# Designing a minibinder against FlgB

The target is the flagellar basal body rod protein FlgB from Thermodesulfobacteriota.

Target sequence: MPGPLLFDKSFATLQKVLELRQKRQQVIASNIANAETPGYHPRRLEFESELQSALTTKGGIKRTRPRHLGSGGDVSSVTGRVRTEMDAVNVDQEMVTLAENQILYEAAVQMLNKKIGLLKYVAQDGR

Starting binder sequence: GPSRRERRRERRRYVERLVRTLRRISPEGLEELGNLMAIMTDDDALAERIRAEFAAVAEERERGPLSLAQARRVLRRAREYAEEIAEQ

This is the structural model for those sequences.
């Protein structure tokens, strides 16, 4: 039995990337909206090293927290970390970060759509 | 639905956006694109070639923004890899 595409590692990874990039988009948008708020310090959602570690799970020597049923692998446990920066908001830099995040979100959407299309095709051709 | 000319025009605008976008992605973002594409295949040799390709592009990007020619090449190579994955 081929593993269902809905439960394989690539599908779980794409879903997690969409979730994290969407959260990051909201954080960046908040930073921009508060660029002129006195005393406001920008926040960062950091997740890349956590995600990259989960994508390269060859070694398996590091255990994250135990998870019970439903966790497909290390990727599903990636939540990211919010950090507050010391410097004031730099709007030009926030705009660059926003654009990069949107691009990577769109790439993940396209890859997920390809996965879903393959699943739909297989379900139709059950002969 | 849209005419052939309208579809062609939309594709050109999309490709132009992708090219501009690829020039601005960080080196880390380029490596992530490679990793995301590599997990789409069970062929270990193909996955390693994809990751190595995007790592090399990330190295180029560390030295400065990609040129238009470099960004177009990245997009072409990505499309070629996507076709190779689809043939499996």
């Amino acid at each position: 039995m081929p593993g269902p595409l809905l439960f394989d590692k690539s599908f779980a990874t794409l879903q997690k990337v969409l979730e994290l990039r969407q959260k990051r988009q909201q954080v960046i948008a908040s930073n921009i909206a508060n660029a002129e708020t006195p005393g406001y310090h920008p926040r960062r959602l950091e997740f890349e090293s956590e995600l990259q570690s989960a994508l390269t799970t060859k070694g398996g020597i590091k255990r994250t927290r135990p998870r019970h049923l439903g966790s497909g692998g290390d990727v599903s446990s990636v939540t990211g970390r919010v950090r507050t920066e010391m410097d004031a908001v730099n709007v030009d830099q926030e705009m660059v970060t926003l654009a990069e995040n949107q691009i990577l979100y769109e790439a993940a959407v396209q890859m997920l759509n390809k996965k879903i299309g393959l699943l739909k095709y297989v379900a139709q051709d059950g002969r | 639905g849209p005419s052939r000319r309208e579809r062609r025009r939309e594709r050109r605008r999309y490709v132009e956006r992708l090219v501009r976008t690829l020039r601005r992605i960080s080196p880390e973002g380029l490596e992530e694109l490679g990793n995301l594409m590599a997990i789409m295949t069970d062929d270990d040799a193909l996955a390693e070639r994809i990751r190595a390709e995007f790592a090399a592009v990330a190295e180029e990007r560390e030295r400065g923004p990609l040129s238009l020619a470099q960004a177009r090449r990245v997009l072409r190579r990505a499309r070629e890899y996507a076709e190779e994955i689809a043939e499996q």

Every structure and binding change described here is computed for each variant, and none is measured.

## Binder helix 2 and its surroundings

The first mutant is Gly29Pro + Leu36His. In the binder's helix 2, Gly29 grazes target Glu100 and Leu104, while Leu36 rests on target Val17 and Met111. The predicted interface is likely worse than that of the parent sequence, here the starting design. No reliable pose emerges. Proline may strain the helix, or polar histidine may suit the greasy patch poorly.

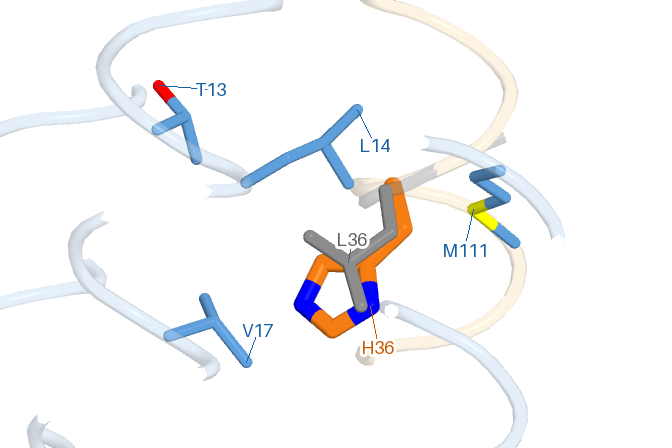
Leu36His overlaid on the earlier pose near target Val17 and Met111, with the old side chain gray, the new one orange and target residues blue. Dashes in these pictures mark polar contacts in a single prediction; the text goes by what most predictions agree on, which may be fewer bonds.

Ile25Tyr + Leu36Phe replaces the binder's loop residue that touches target Ile103, along with the same leucine. The pair is predicted to make the binder less potent. Its placement on the target becomes uncertain, perhaps because one or both rings crowd sites that held smaller side chains.

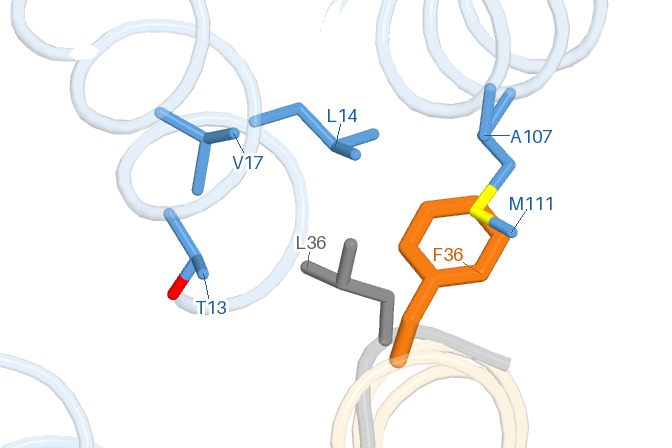
Leu36Phe overlaid on the earlier pose, near target Leu14, Val17 and Met111.

Ser26His + Ile39Leu alters a loop serine that hydrogen-bonds to target Glu100 and a helix 2 isoleucine lying against target Ser10, Thr13 and Leu55. The predicted effect is affinity-neutral. In a shifted pose, His26 keeps the hydrogen bonds and also leans on Glu100, while Leu39 retains only Thr13. New contacts from binder Glu28 to target Glu48 and binder Glu31 to target Gln52 may offset that loss.

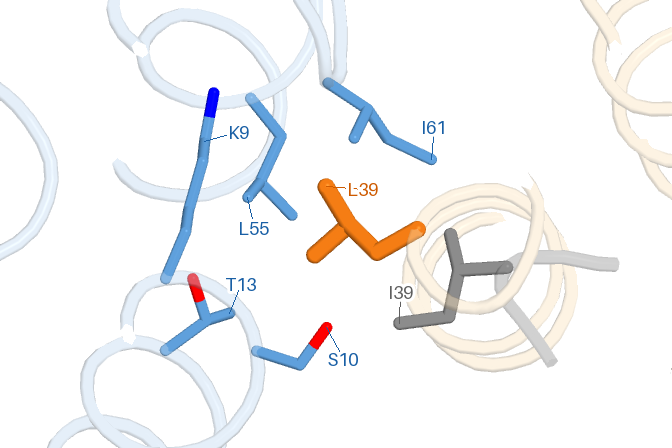
Ile39Leu with target Ser10, Thr13 and Leu55.

Arg24Asn changes a helix 1 residue that has no lasting contact with the target. The modelled interface is about as good as the parent sequence's. Asn24 makes no contact either, which probably explains the tolerance. Elsewhere, binder Tyr14 and Leu22 meet target Glu106 and Ile103, and binder Glu32 loses its salt bridge to target Arg21 while moving away from the like-charged Glu48.

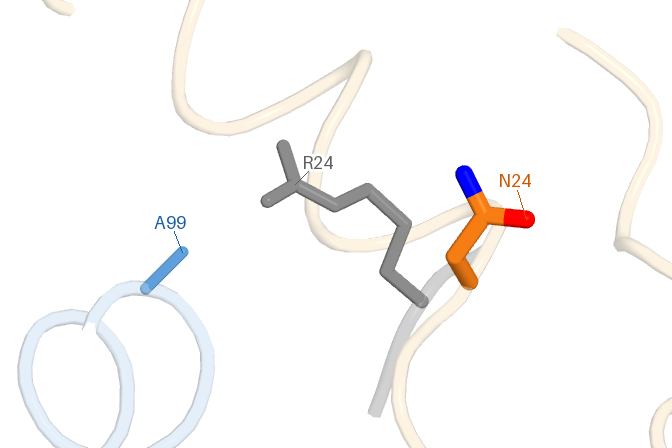
Arg24Asn beside target Ala99.

Ile39Asp + Arg72Val swaps the isoleucine on target Ser10, Thr13 and Leu55, and a helix 4 arginine outside the interface. These edits are expected to weaken binding. The binder finds no dependable pose. A charge on a partly nonpolar surface is a plausible cause, though Val72 could contribute.

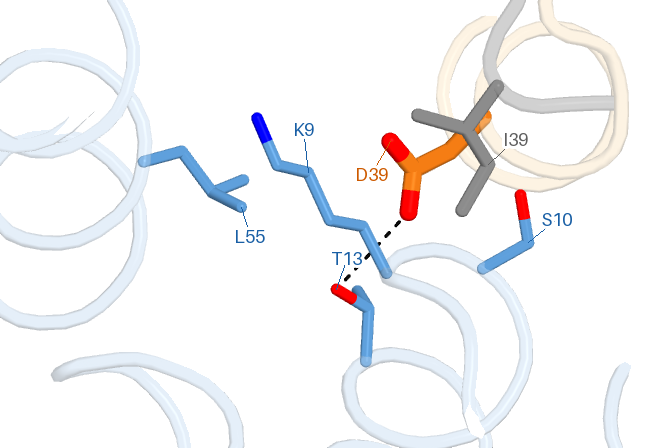
Ile39Asp with target Ser10, Thr13 and Leu55.

In Ile25His + Glu31Gln, the old isoleucine touches target Ile103 and the old glutamate just brushes target Gln52. The prediction classes the pair as affinity-reducing. No convincing complex forms. The glutamate contributes little contact, so suspicion falls on histidine as a poor partner for the nonpolar Ile103.

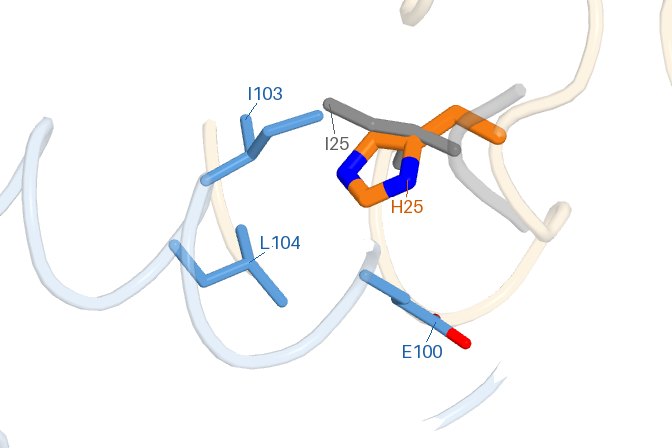
Ile25His with target Glu100, Ile103 and Leu104.

Glu31Asp + Glu32Gln edits that same glutamate and its helix 2 neighbour, which forms a salt bridge with target Arg21 but sits close to target Glu48. The computed interface likely equals that of the parent sequence. Asp31 makes no contact, Gln32 rests against Glu48, and binder Ile39 loses target Leu55. Removing the charge at 32 gives up an attraction and a repulsion together, and these may cancel.

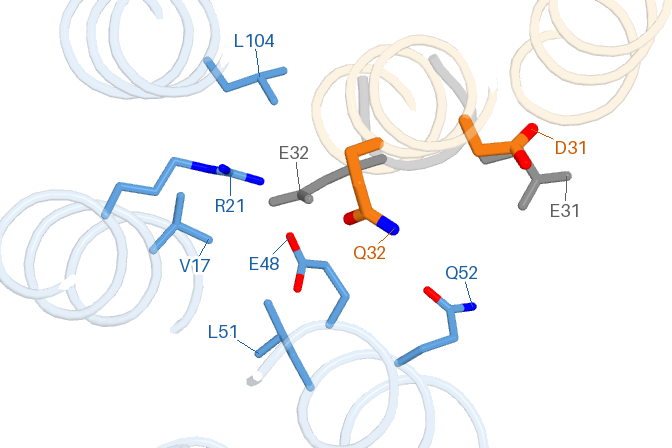
Glu31Asp + Glu32Gln with target Arg21, Glu48 and Gln52.

Glu31Arg + Ala86Lys reverses the charge that brushes target Gln52 and replaces a helix 4 alanine with no target partner. The binder is predicted to be neither more nor less potent. Neither new side chain holds a contact, suggesting that both positions are peripheral. The starting design remains the parent sequence.

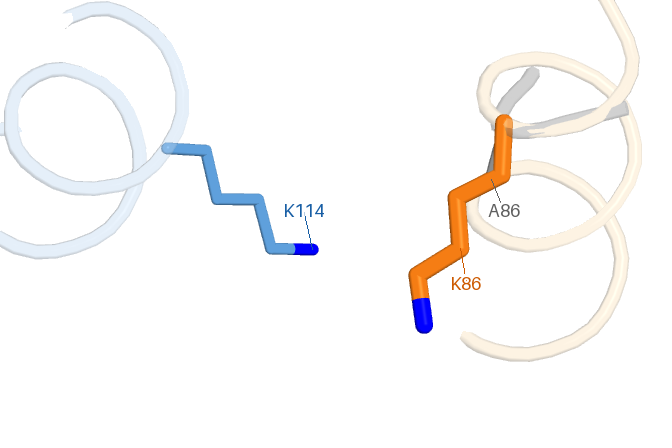
Ala86Lys near target Lys114.

## The binder's loop at target Ile103 and the flanking helices

Ile25Leu moves the branch point of the loop side chain that touches target Ile103. It is predicted to be strongly affinity-enhancing, and this mutant becomes the parent sequence. Leu25 lies against both Glu100 and Ile103. The pose shifts, bringing binder Leu36 onto target Ala108 and binder Glu32 against target Glu48. Leucine branches one carbon farther from the backbone, which probably lets it fit this surface and reseat helix 2.

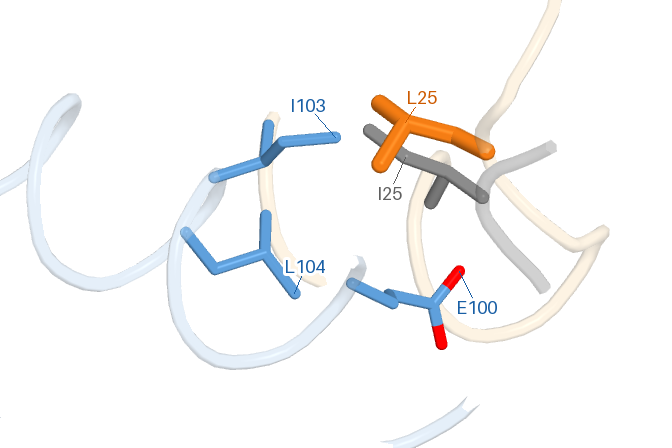
Ile25Leu with target Glu100, Ile103 and Leu104.

Leu25Gln + Met40Arg replaces the leucine on target Glu100 and Ile103, and a helix 2 methionine on target Met111. The predicted interface is far worse than the parent sequence's. There is no trustworthy pose. Both edits put polar groups where nonpolar side chains packed, and either could be responsible.

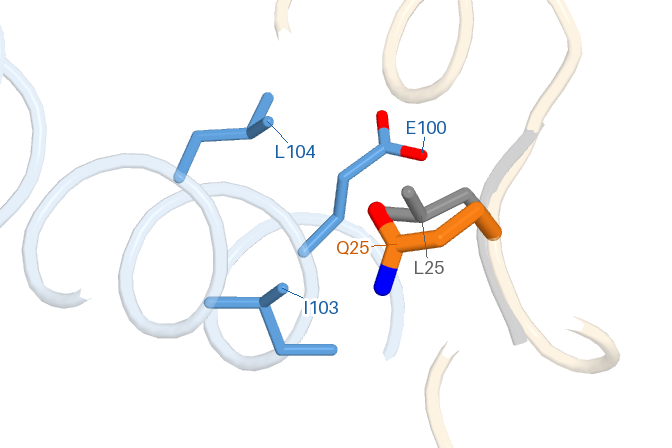
Leu25Gln overlaid on the earlier pose, with target Glu100, Ile103 and Leu104.

Arg24Asn is tried again, now in a parent sequence whose Arg24 lies against target Ile103. This time it is expected to render the binder less potent. Asn24 loses the contact and the pose moves. The long hydrocarbon stem of arginine probably supplies packing that asparagine cannot, so the cost of an edit can depend on the pose it starts from.

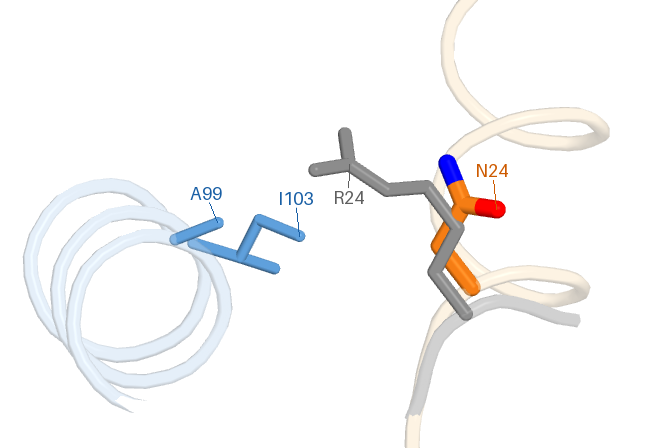
Arg24Asn with target Ala99 and Ile103.

Leu25Val + Met40Asp again replaces the residue on target Glu100 and Ile103 and the one on target Met111. The predicted effect is sharply affinity-reducing. The binder has no well-defined placement. Valine may be too short, and aspartate is an unlikely partner for methionine, but the two effects cannot be separated.

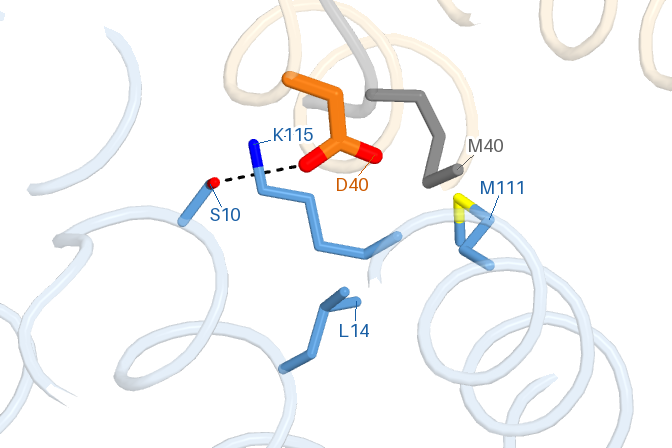
Met40Asp with target Leu14, Met111 and Lys115.

## Binder helices 3 and 4 and the surface around target Met111

Asp44Pro + Ala82Met changes a helix 3 aspartate away from the target and a helix 4 alanine that skims target Lys114. The modelled interface is likely better, and both edits pass into the parent sequence. Neither new residue holds a target contact, although binder Met37 gains one with target Met111. Direct contacts do not explain the gain well; a subtle change in how the binder's helices sit is possible.

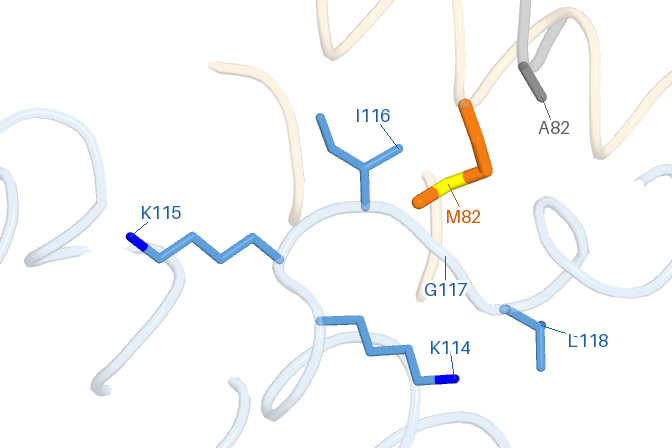
Ala82Met near target Lys114 and Lys115.

Leu36Tyr + Met40Ala replaces the leucine on target Val17, Ala108 and Met111, and the methionine on target Met111 and Lys115. The pair is predicted to lower the binder's potency. In a shifted pose, Tyr36 touches Val17, Leu104 and Ala108 and hydrogen-bonds to Arg21, while Ala40 only grazes Ser10 and Lys115. Binder Met82 reaches Met111, but perhaps cannot make up for the two side chains that leave it.

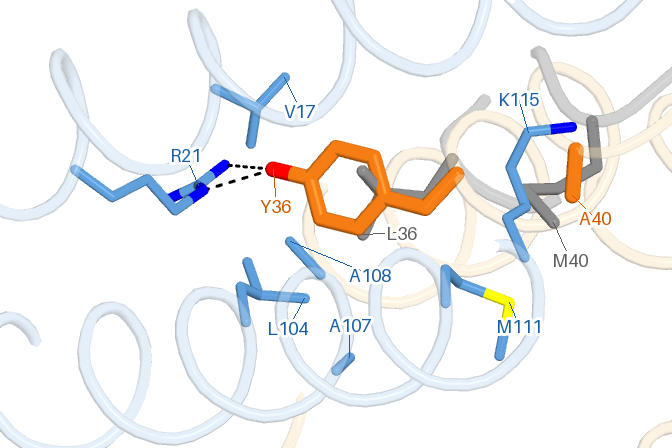
Leu36Tyr + Met40Ala with target Val17, Arg21, Leu104, Ala108, Met111 and Lys115.

Leu25Ile restores the original loop residue in place of the leucine on target Glu100 and Ile103. The reversal is computed to be strongly affinity-reducing. Ile25 keeps only Glu100, the pose shifts, and binder Leu36 loses target Ala108. This supports the idea that side-chain shape at 25 helps position helix 2.

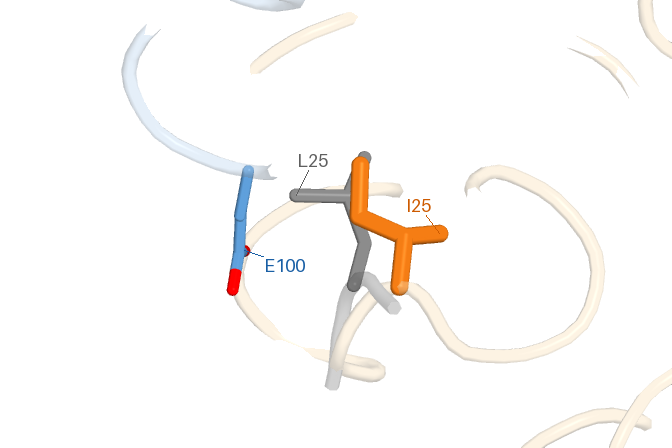
Leu25Ile beside target Glu100, with the old binder overlaid on the new pose.

Leu36Ile + Ile39Leu exchanges isomers at two helix 2 sites, the first on target Val17, Ala108 and Met111 and the second on target Ser10, Thr13 and Leu55. The predicted interface is likely poorer than the parent sequence's. Ile36 keeps the same partners, Leu39 loses Ser10, and the pose moves. Since the chemistry is unchanged, a less snug fit is the likely reason.

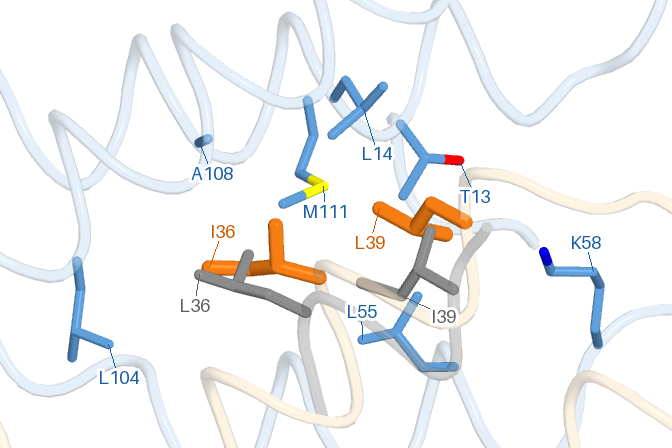
Leu36Ile + Ile39Leu with target Thr13, Leu55, Ala108 and Met111.

## Binder helices 1 and 2 and the surface around target Leu14

Tyr14Arg + Ala78Tyr edits helices 1 and 4. Binder Tyr14 hydrogen-bonded to target Gln110 in the starting design, but neither old residue now holds a contact. The predicted potency is essentially unchanged. Arg14 stays free and Tyr78 only skims target Met111, so both probably lie at the margin of the interface.

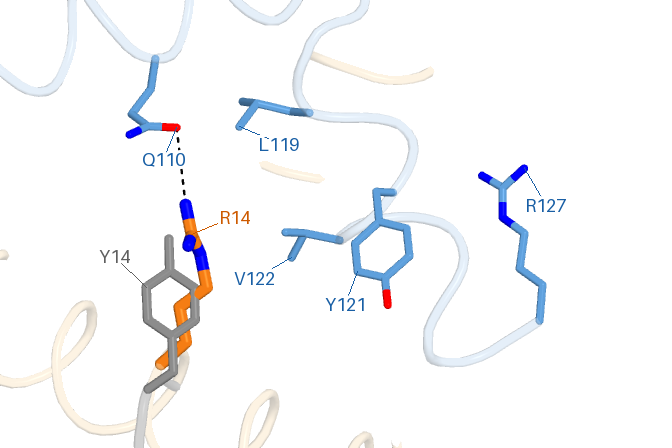
Tyr14Arg with target Gln110, Tyr121 and Arg127.

Met37Leu + Ile39Val changes the helix 2 methionine on target Met111 and the isoleucine on target Ser10, Thr13 and Leu55. The prediction rates the pair affinity-neutral. Leu37 still meets Met111, and Val39 keeps Ser10 and Thr13 but loses Leu55. These modest nonpolar swaps seem to preserve enough packing, though neither is carried forward.

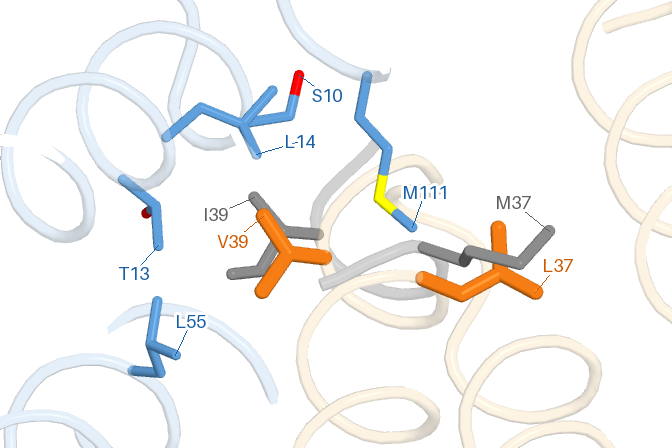
Met37Leu + Ile39Val with target Ser10, Thr13, Leu55 and Met111.

Leu18Gln + Leu36Tyr replaces a helix 1 leucine with no target contact and the leucine on target Val17, Ala108 and Met111. The modelled interface is likely better than the parent sequence's, and both edits are kept. Tyr36 spreads across target Leu14, Val17, Leu55, Leu104 and Ala108 and hydrogen-bonds to Arg21, while Gln18 lightly touches target Gln110. As the pose shifts, binder Arg51 gains target Thr56 and binder Met37 leaves target Met111.

The tyrosine plausibly fills a nonpolar hollow while its hydroxyl finds a polar partner. Its different result alongside Ala40 suggests that it needs Met40, Gln18 or both, since no mutant tests it alone.

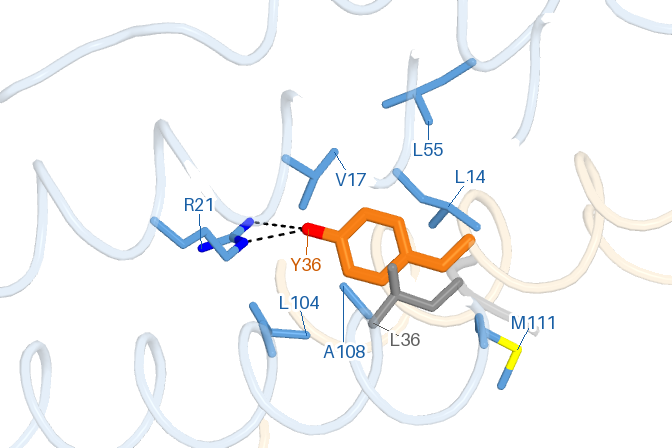
Leu36Tyr with target Leu14, Val17, Arg21, Leu55, Leu104 and Ala108.

## The whole interface

The best design carries Leu18Gln + Ile25Leu + Leu36Tyr + Asp44Pro + Ala82Met. Its complex is modelled with confidence, and its predicted binding is far better than that of the starting design.

Final binder sequence: GPSRRERRRERRRYVERQVRTLRRLSPEGLEELGNYMAIMTDDPALAERIRAEFAAVAEERERGPLSLAQARRVLRRAREYMEEIAEQ

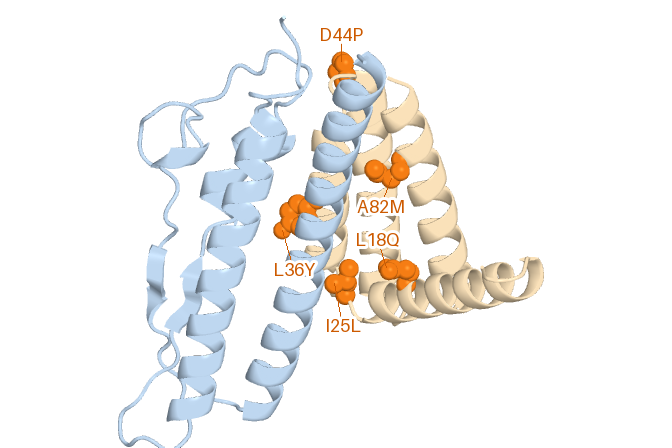
The final complex, with the target pale blue, the binder pale orange and side chains that differ from the start as orange spheres.

The predictions favor a largely nonpolar binding face with polar contacts at its edges. The clearest preference is for leucine at binder position 25, against target Glu100, Ile103 and Leu104. Beside it, binder Thr21 and the long Arg24 cover Ile103, and position 26 hydrogen-bonds to Glu100 with either serine or histidine.

On helix 2, they favor tyrosine at 36, in the company of Gln18 and Met40, to reach target Arg21 and the hydrophobic surface around Val17. Position 39 suits a branched nonpolar residue, with isoleucine covering target Ser10, Thr13, Leu14 and Leu55. Binder Met40 and Met82 cover target Met111 and the neighbouring lysines. At the rim, binder Asp42 forms a salt bridge with target Lys58 and binder Arg51 hydrogen-bonds to the backbone of target Leu55, though no mutant tests either.

The predictions argue against isoleucine at 25 and against shortening Arg24 once it meets the target. With less certainty, because the edits come in pairs, they also disfavor valine, polar or aromatic residues at 25, histidine, phenylalanine or isoleucine at 36, a charge at 39 or 40, and alanine at 40.